The target was the carrier domain-containing protein from Fastidiosipila sanguinis.

Target sequence: MRMKNKTNKTDSDFSFADIIDIVKKSIAKVSHLKYDDISLEDNLTEKLELDSLSLIELVVDLESFFDLRIAEEDLDDVQTVEDACELIESKLRN

Starting nanobody, numbered sequentially along the chain: EVQLVESGGGVVQPGGSLRLSCVASRIDVSSRYMAWYRQTPGNQRDWLATIRRNGITDYADSVKGRFTVSRDNAKNTVYLQMNSLRPEDTALYYCRDLYKNYWGQGTLVTVSS

The predicted pose of the binder on its target:
């Protein structure tokens, strides 16, 4: 679908399943967690226990991977892994 | 522990149709993002389709228009309806729960004349 228009995005059409995989890998990278122990419903700070520095590293890693900008106000409603995935999808589709 | 059991694979001629089923236990498919993948020998598993907990579906370009993912919450089952099958659709097909990375054992689809 949104092809078309000189869109460099045909190869950047990450499926939502792809976004999930990448976000989980990034969480594992910035933490001591194993990929398979991360679930979409997990709260980033409570269940996964990411501290402020790990959260900053996560944002930086995701911005770099997806070539996106994530502003501080974008994070206001992000609590779970699923929320992070939905934020990334929203940024890629807009 | 979660179990996903795929079925419905078989041998079919090009242009034919098959419906794959994925019966889940210990999770509720209506509350999860469920996906279908396929794998040919020597290759990674390729994503085909996702059905989200709100019912939105997404498809890989290679199958869009030919495959339809759906679910029956009363039977705790996810389906992949495959139409206009081609020899390149020959693969082992897997069901996946995207929340906790659970996979089924796969069901083989062979498209051959």
């Amino acid at each position: 679908m949104r092809m078309k228009n000189k869109t460099n995005k045909t190869d950047s059409d990450f499926s939502f399943a792809d976004i999930i995989d990448i976000v989980k890998k990034s969480i594992a990278k910035v933490s001591h967690l194993k990929y398979d122990d991360i679930s979409l419903e997990d709260n980033l700070t409570e269940k996964l226990e990411l501290d402020s520095l790990s959260l900053i590293e996560l944002v930086v890693d995701l911005e770099s991977f997806f070539d996106l900008r994530i502003a501080e106000e974008d994070l206001d409603d992000v609590q779970t892994v699923e929320d992070a995935c939905e934020l990334i999808e929203s940024k890629l589709r807009n | 522990e979660v179990q996903l059991v795929e079925s419905g694979g078989g041998v079919v001629q090009p242009g034919g149709s098959l419906r794959l089923s994925c019966v889940a236990s210990r999770i509720d498919v209506s509350s999860r993002y469920m996906a279908w993948y396929r794998q040919t020998p020597g290759n990674q598993r390729d994503w085909l389709a996702t059905i989200r907990r709100n019912g939105i579906t997404d498809y890989a370009d290679s199958v869009k228009g030919r495959f339809t993912v759906s679910r029956d919450n009363a039977k705790n089952t996810v389906y992949l309806q495959m139409n206009s099958l081609r020899p390149e659709d020959t693969a082992l097909y897997y069901c996946r729960d995207l929340y906790k990375n659970y996979w089924g054992q796969g069901t083989l689809v062979t498209v051959s004349s």

All structures and effects on binding were computed rather than measured, so any of them may be mistaken.

## Design 1: L98→I + N101→R

Both substitutions lay in the binder's CDR3. L98 had rested against target A17 and I20, its backbone hydrogen-bonded to K24, while N101 lay against target Y35 and hydrogen-bonded to D36. Predicted affinity fell sharply, and no reliable complex emerged. A β-branched isoleucine may have fitted the leucine's site poorly, or arginine may have been too long for the asparagine's. The starting design was kept.

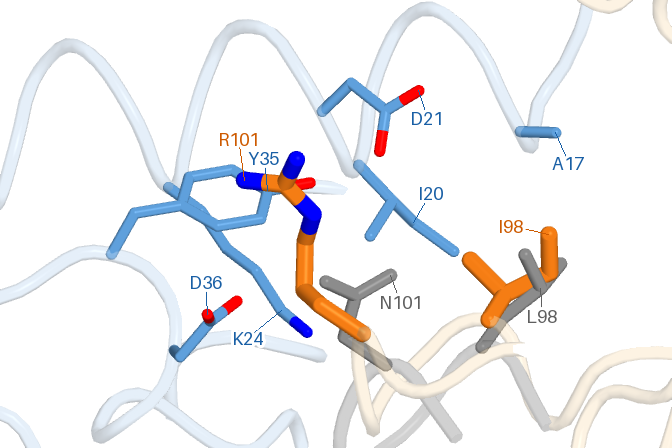
L98→I + N101→R overlaid on the earlier pose near target A17, I20, Y35 and D36, with old side chains gray, new ones orange and target residues blue. Each close-up shows one of several predicted models, with close polar atoms joined by dashes; some don't hold up in repeat predictions, and the text doesn't count them.

## Design 2: R32→Q + R53→I

The binder's R32, in CDR1, had no persistent contact, whereas R53, in CDR2, formed a salt bridge with target E82. This variant was expected to be a much weaker binder and was set aside. Its placement on the target was uncertain. Losing positive charge beside an acidic surface could have mattered, but the result did not single out either arginine.

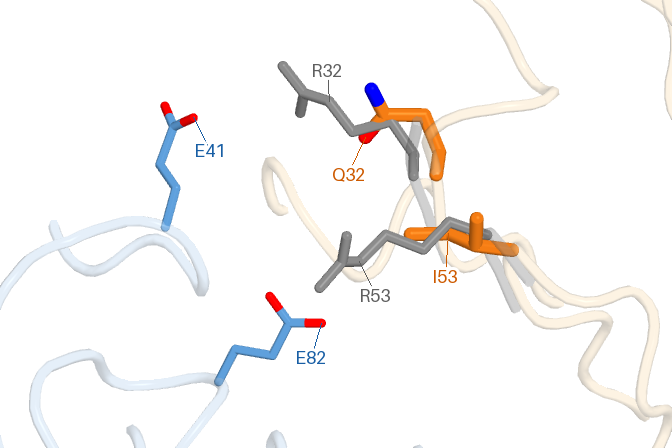
R32→Q + R53→I with target E41 and E82.

## Design 3: R52→E + R96→M

In the binder's CDR2, R52 lay against target F16 and paired with E89. In CDR3, R96 paired with target D21 and hydrogen-bonded to Y35. Replacing them was expected to reduce affinity greatly, and the starting design stood. No dependable pose was found. Glutamate would have faced a like charge at E89, and methionine offered D21 no countercharge, so either could have been responsible.

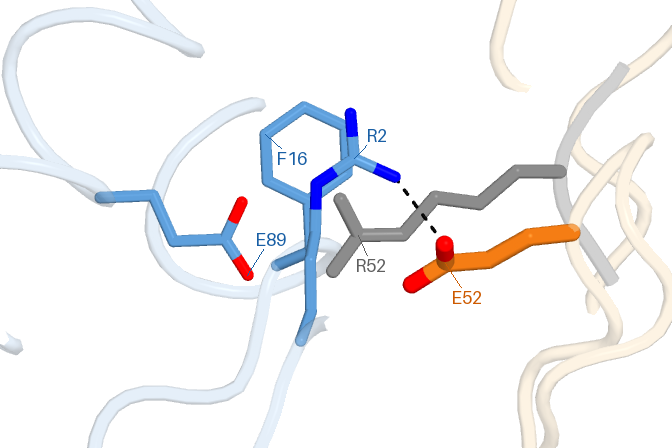
R52→E with target R2, F16 and E89.

## Design 4: K100→S + N101→G

These CDR3 substitutions shortened the binder's K100, which leaned on target S39, and removed the N101 side chain that met target Y35 and D36. Predicted affinity dropped steeply, and neither was retained. The nanobody could not be placed with confidence. Glycine plausibly cost the D36 hydrogen bond and loosened the loop, although serine's share was unknown.

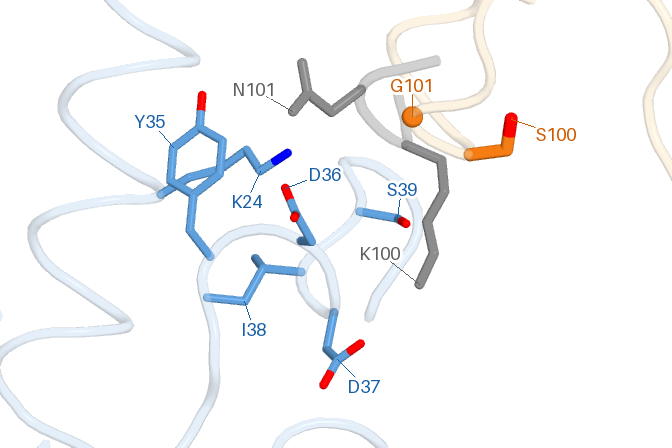
K100→S + N101→G beside target K24 and the stretch from Y35 to S39.

## Design 5: Y33→E + R53→L

The binder's Y33, in CDR1, covered target F16, I20 and L40 and hydrogen-bonded to E82 and E86; R53 also engaged E82. The variant was expected to be a far weaker binder than the starting design, which stayed. With no trustworthy pose, I could only infer that glutamate suited this site badly: it removed a ring from a hydrophobic patch and put negative charge beside carboxylates, just as leucine withdrew a positive one.

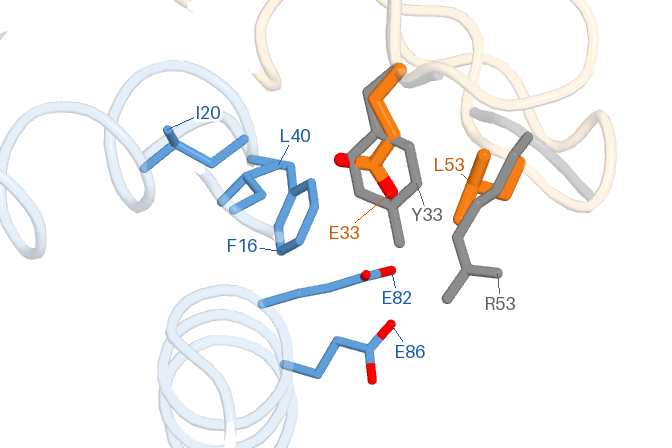
Y33→E + R53→L superimposed on the earlier pose, with target F16, I20, L40, E82 and E86.

## Design 6: Y33→R + R52→K

Here the binder's Y33 and R52 were changed, both of which touched target F16 while reaching nearby glutamates. Predicted affinity fell a long way, and the pair was dropped. The binding geometry was unresolved. Lysine preserved the charge at 52, so I suspected position 33 more, where arginine might complement E82 and E86 yet fail to replace an aromatic face.

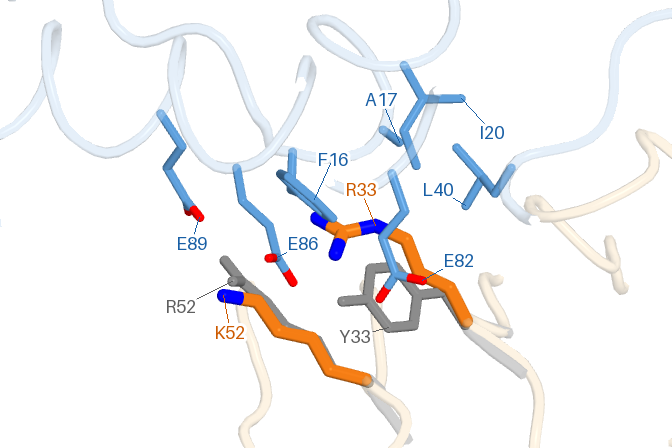
Y33→R + R52→K laid over the earlier pose, around target F16, I20, L40, E82, E86 and E89.

## Design 7: Y33→F + L98→N

Phenylalanine removed the binder's Y33 hydroxyl, the partner of target E82 and E86, and asparagine replaced L98 against target A17 and I20. Together they were expected to reduce affinity severely, leaving the starting design in place. No convincing complex was obtained. Lost hydrogen bonds at 33, a polar amide on a nonpolar surface at 98, or both could have explained it.

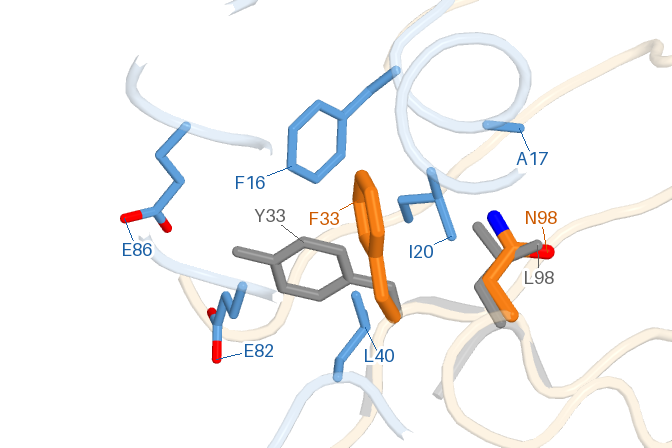
Y33→F + L98→N overlaid on the earlier pose, with target A17, I20, E82 and E86.

## Design 8: R53→Y + R96→G

The binder's R53 and R96 had formed salt bridges with target E82 and D21, respectively. A much weaker binder was expected from these substitutions, and they were discarded. The pose was again indeterminate. As in design 3, nothing at 96 could pair with D21, which hinted that this arginine mattered, though it was not changed alone.

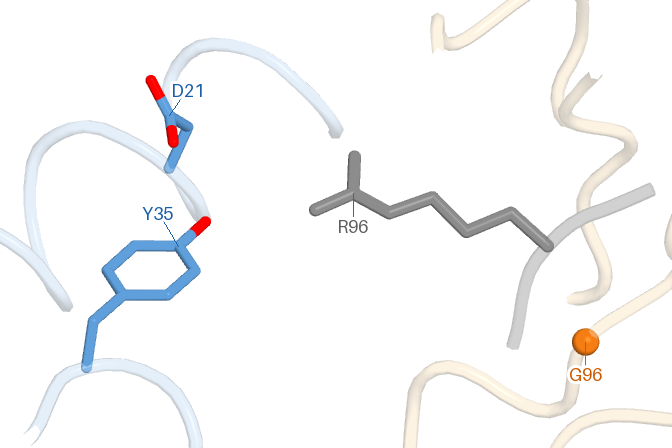
R96→G with target D21 and Y35.

## Design 9: R53→I + Y99→N

Isoleucine replaced the binder's R53, partner of target E82. In CDR3, Y99 lay against target L40 and hydrogen-bonded to E82, while its backbone bonded to K24, S39 and the L40 backbone. Predicted affinity rose greatly, and this became the best design so far.

N99 kept the K24 and L40 interactions, gave up those with S39 and E82, and gained a hydrogen bond to target E41. I53 only grazed E82, against which the binder's Y33 now packed. The smaller amide may have relieved crowding there while finding a partner of its own. Since R53→I also appeared in design 2, the difference presumably lay in adding N99, keeping R32, or both. The salt bridge from 53 was dispensable in this setting.

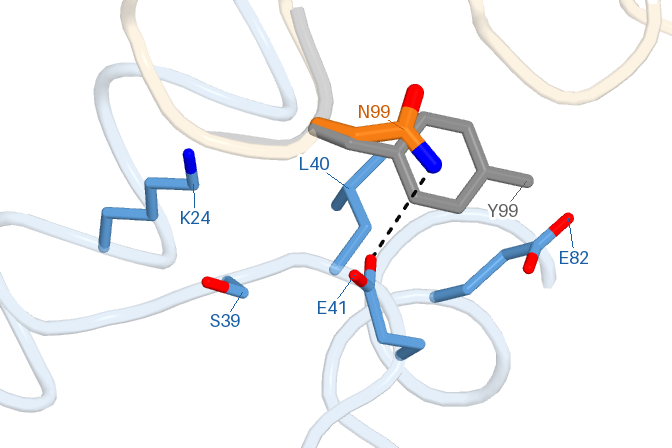
Y99→N among target K24, S39, L40, E41 and E82.

## Design 10: R52→K + D58→E

In CDR2 of the best design so far, R52 contacted target F16 and E89, and D58 had no consistent partner. These substitutions were expected to enhance affinity, and both were carried forward.

K52 preserved the F16 packing and E89 salt bridge. E58 reached target S15, hydrogen-bonded to the F16 backbone and formed a salt bridge with R93. Its extra methylene probably supplied the reach, with the new bonds outweighing repulsion from nearby E89, though lysine's contribution was not separated. The tolerance of K52 also pointed further toward Y33→R as the problem in design 6.

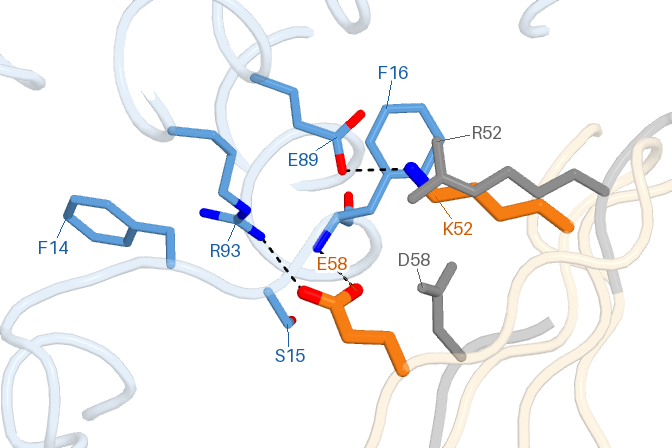
R52→K + D58→E with target F14, S15, F16, E89 and R93.

## Design 11: I53→K + K100→G

The binder's I53 made only glancing contact with target E82, and K100 rested on target S39. The variant was expected to be a stronger binder and took over as the best design so far.

K53 restored a salt bridge to E82, while G100 just brushed target K24, D36 and S39. The recovered charge pair was a plausible source of the gain, and glycine may also have eased the loop's turn or removed a positive charge near K24. That position 100 could lose its side chain cast more suspicion on N101→G in design 4.

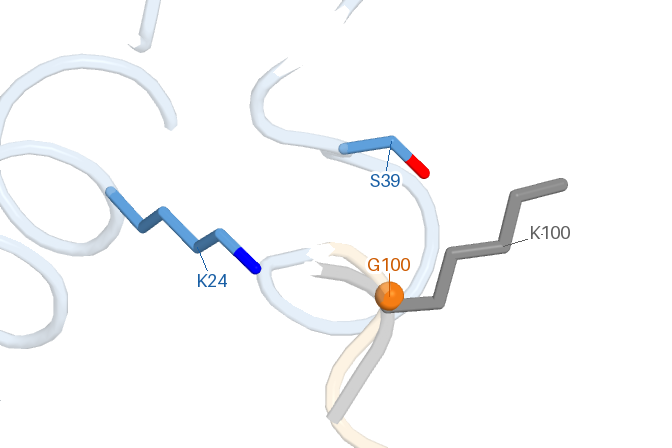
K100→G beside target K24 and S39.

## Design 12: T50→R + E58→S

In the binder's CDR2, T50 lightly touched target A17, and E58 bonded to the target's F16 backbone and R93. Predicted affinity fell heavily, so design 11 was kept. No credible pose remained. Serine could not have reproduced the R93 salt bridge, and arginine may have been too bulky for the space by A17.

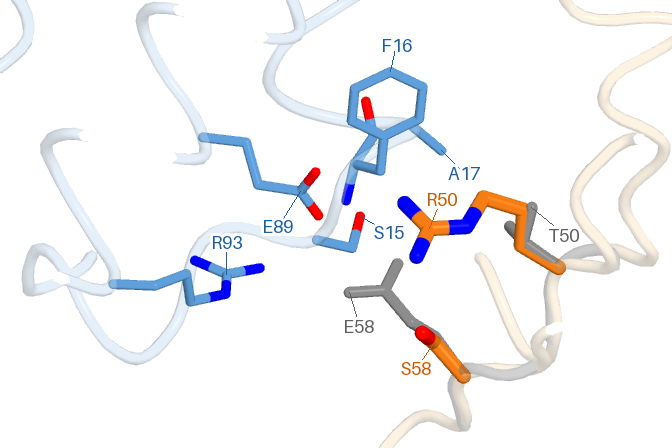
T50→R + E58→S superimposed on the earlier pose, with target S15, F16, A17, E89 and R93.

## Design 13: R32→S + L98→M

The binder's R32 by now skimmed target E41, and L98 still sat on target A17 and I20. Changing them was expected to reduce affinity, and neither substitution was adopted.

M98 retained the leucine's packing and backbone bond to target K24, while S32 had no lasting contact. The binder's N101 switched its hydrogen bond from target D36 to K24. These small shifts did not clearly explain the loss; weaker attraction to E41 or methionine's greater flexibility might have contributed.

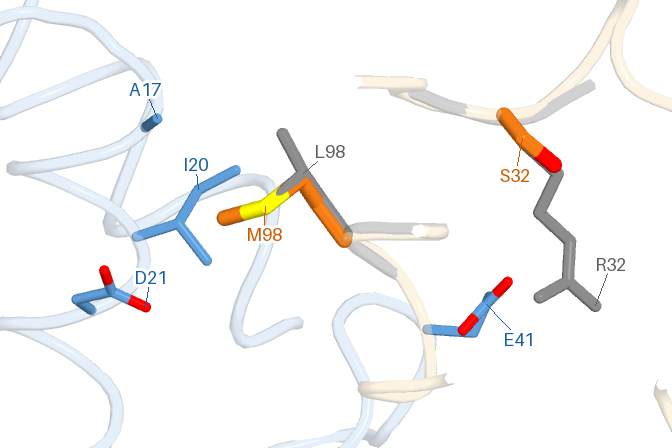
R32→S + L98→M with target A17, I20, D21 and E41.

## Design 14: R32→K + N99→R

Lysine replaced the binder's R32 at the edge of target E41. Arginine replaced N99, which packed against target L40 and E41 and hydrogen-bonded to K24, L40 and E41. The result was expected to be a much weaker binder, and design 11 remained. It had no well-defined pose. Even beside a glutamate, added positive charge did not help, perhaps because this site favored a compact residue, although K32 could not be cleared.

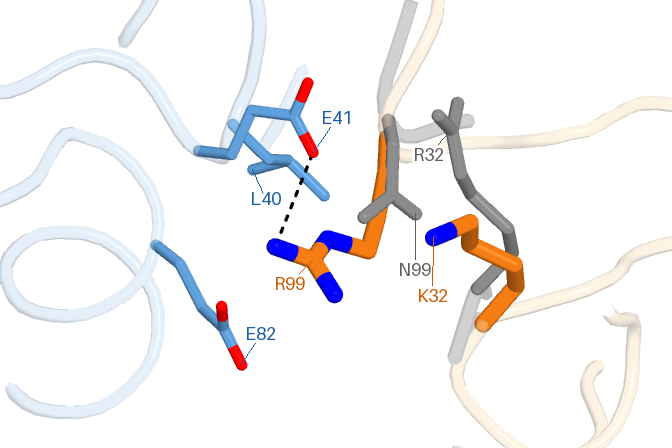
R32→K + N99→R near target L40, E41 and E82.

## Design 15: Y33→V + E58→W

The binder's Y33 packed against target F16, L40 and E82 and bonded to E82 and E86; E58 engaged the F16 backbone and R93. Predicted affinity plunged, and both substitutions were rejected. No secure placement was found. Valine lacked the tyrosine's ring and hydroxyl, and tryptophan traded a carboxylate for bulk, so both sites probably suffered.

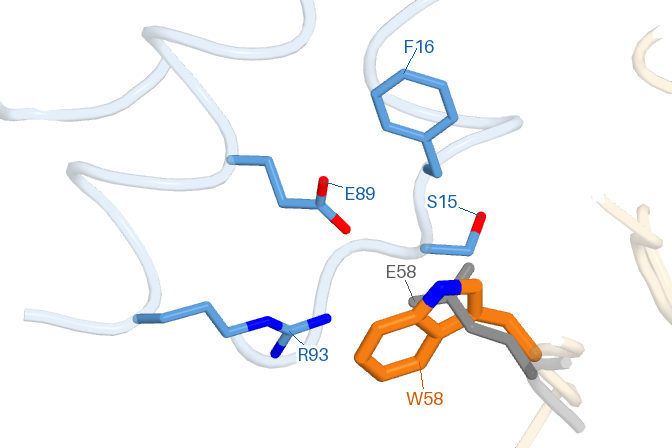
E58→W with target S15, F16, E89 and R93.

## Design 16: R96→H + N101→I

In CDR3, the binder's R96 held target D21 and Y35, and N101 met Y35 and D36. These substitutions were expected to reduce affinity substantially and were not kept.

H96 had no stable contact, and I101 lay against D36 without a hydrogen bond. Target K24 lost its bonds to the binder's backbone at L98 and N99, engaging G100 instead. A short, mostly neutral histidine and a nonpolar isoleucine apparently left this end of the loop unanchored and let it shift.

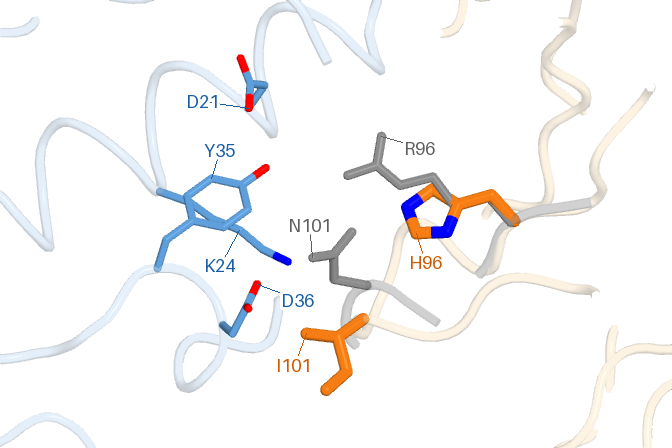
R96→H + N101→I with target D21, K24, Y35 and D36.

## The overall best design

Design 11 was the best overall, carrying R52→K + R53→K + D58→E + Y99→N + K100→G. It had a confidently modelled interface and was expected to be a much stronger binder than the start.

Final sequence: EVQLVESGGGVVQPGGSLRLSCVASRIDVSSRYMAWYRQTPGNQRDWLATIKKNGITEYADSVKGRFTVSRDNAKNTVYLQMNSLRPEDTALYYCRDLNGNYWGQGTLVTVSS

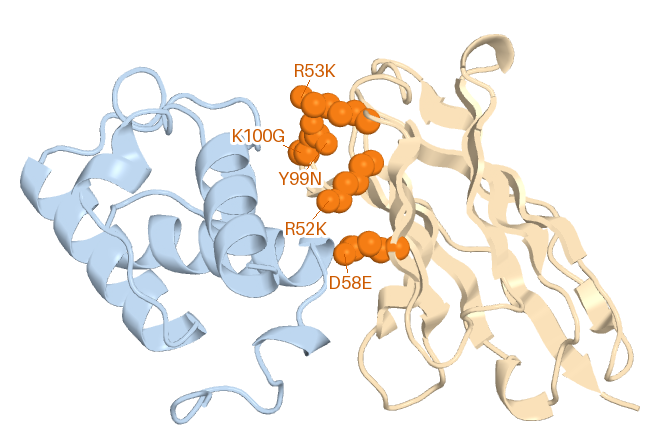
The final complex, with the target pale blue, the binder pale orange and side chains that differ from the start as orange spheres.

## What this target wanted

The predictions favored a binder that covered the target's hydrophobic F16, A17, I20 and L40 and matched the charges around them. Binder Y33 offered a ring for packing and a hydroxyl for target E82 and E86, L98 covered A17 and I20, and framework W47, never varied, lay on S15 and A17. Long basic side chains suited binder positions 52, 53 and 96, facing target E89, E82 and D21, although 53 could also be isoleucine. Glutamate at 58 reached target R93 and the F16 backbone. In CDR3, asparagines suited 99 and 101, bonding to target E41 and D36, while glycine sufficed at 100 and the loop's backbone held target K24 and L40.

The predictions disfavored designs that replaced the binder's R32, Y33, R96, L98 or N101, put an acid at 52, removed the acid at 58, or placed arginine at 50 or 99. Because every substitution came with a partner, these preferences were inferences about individual positions, firmest where different pairings agreed, as at Y33, R96 and N101.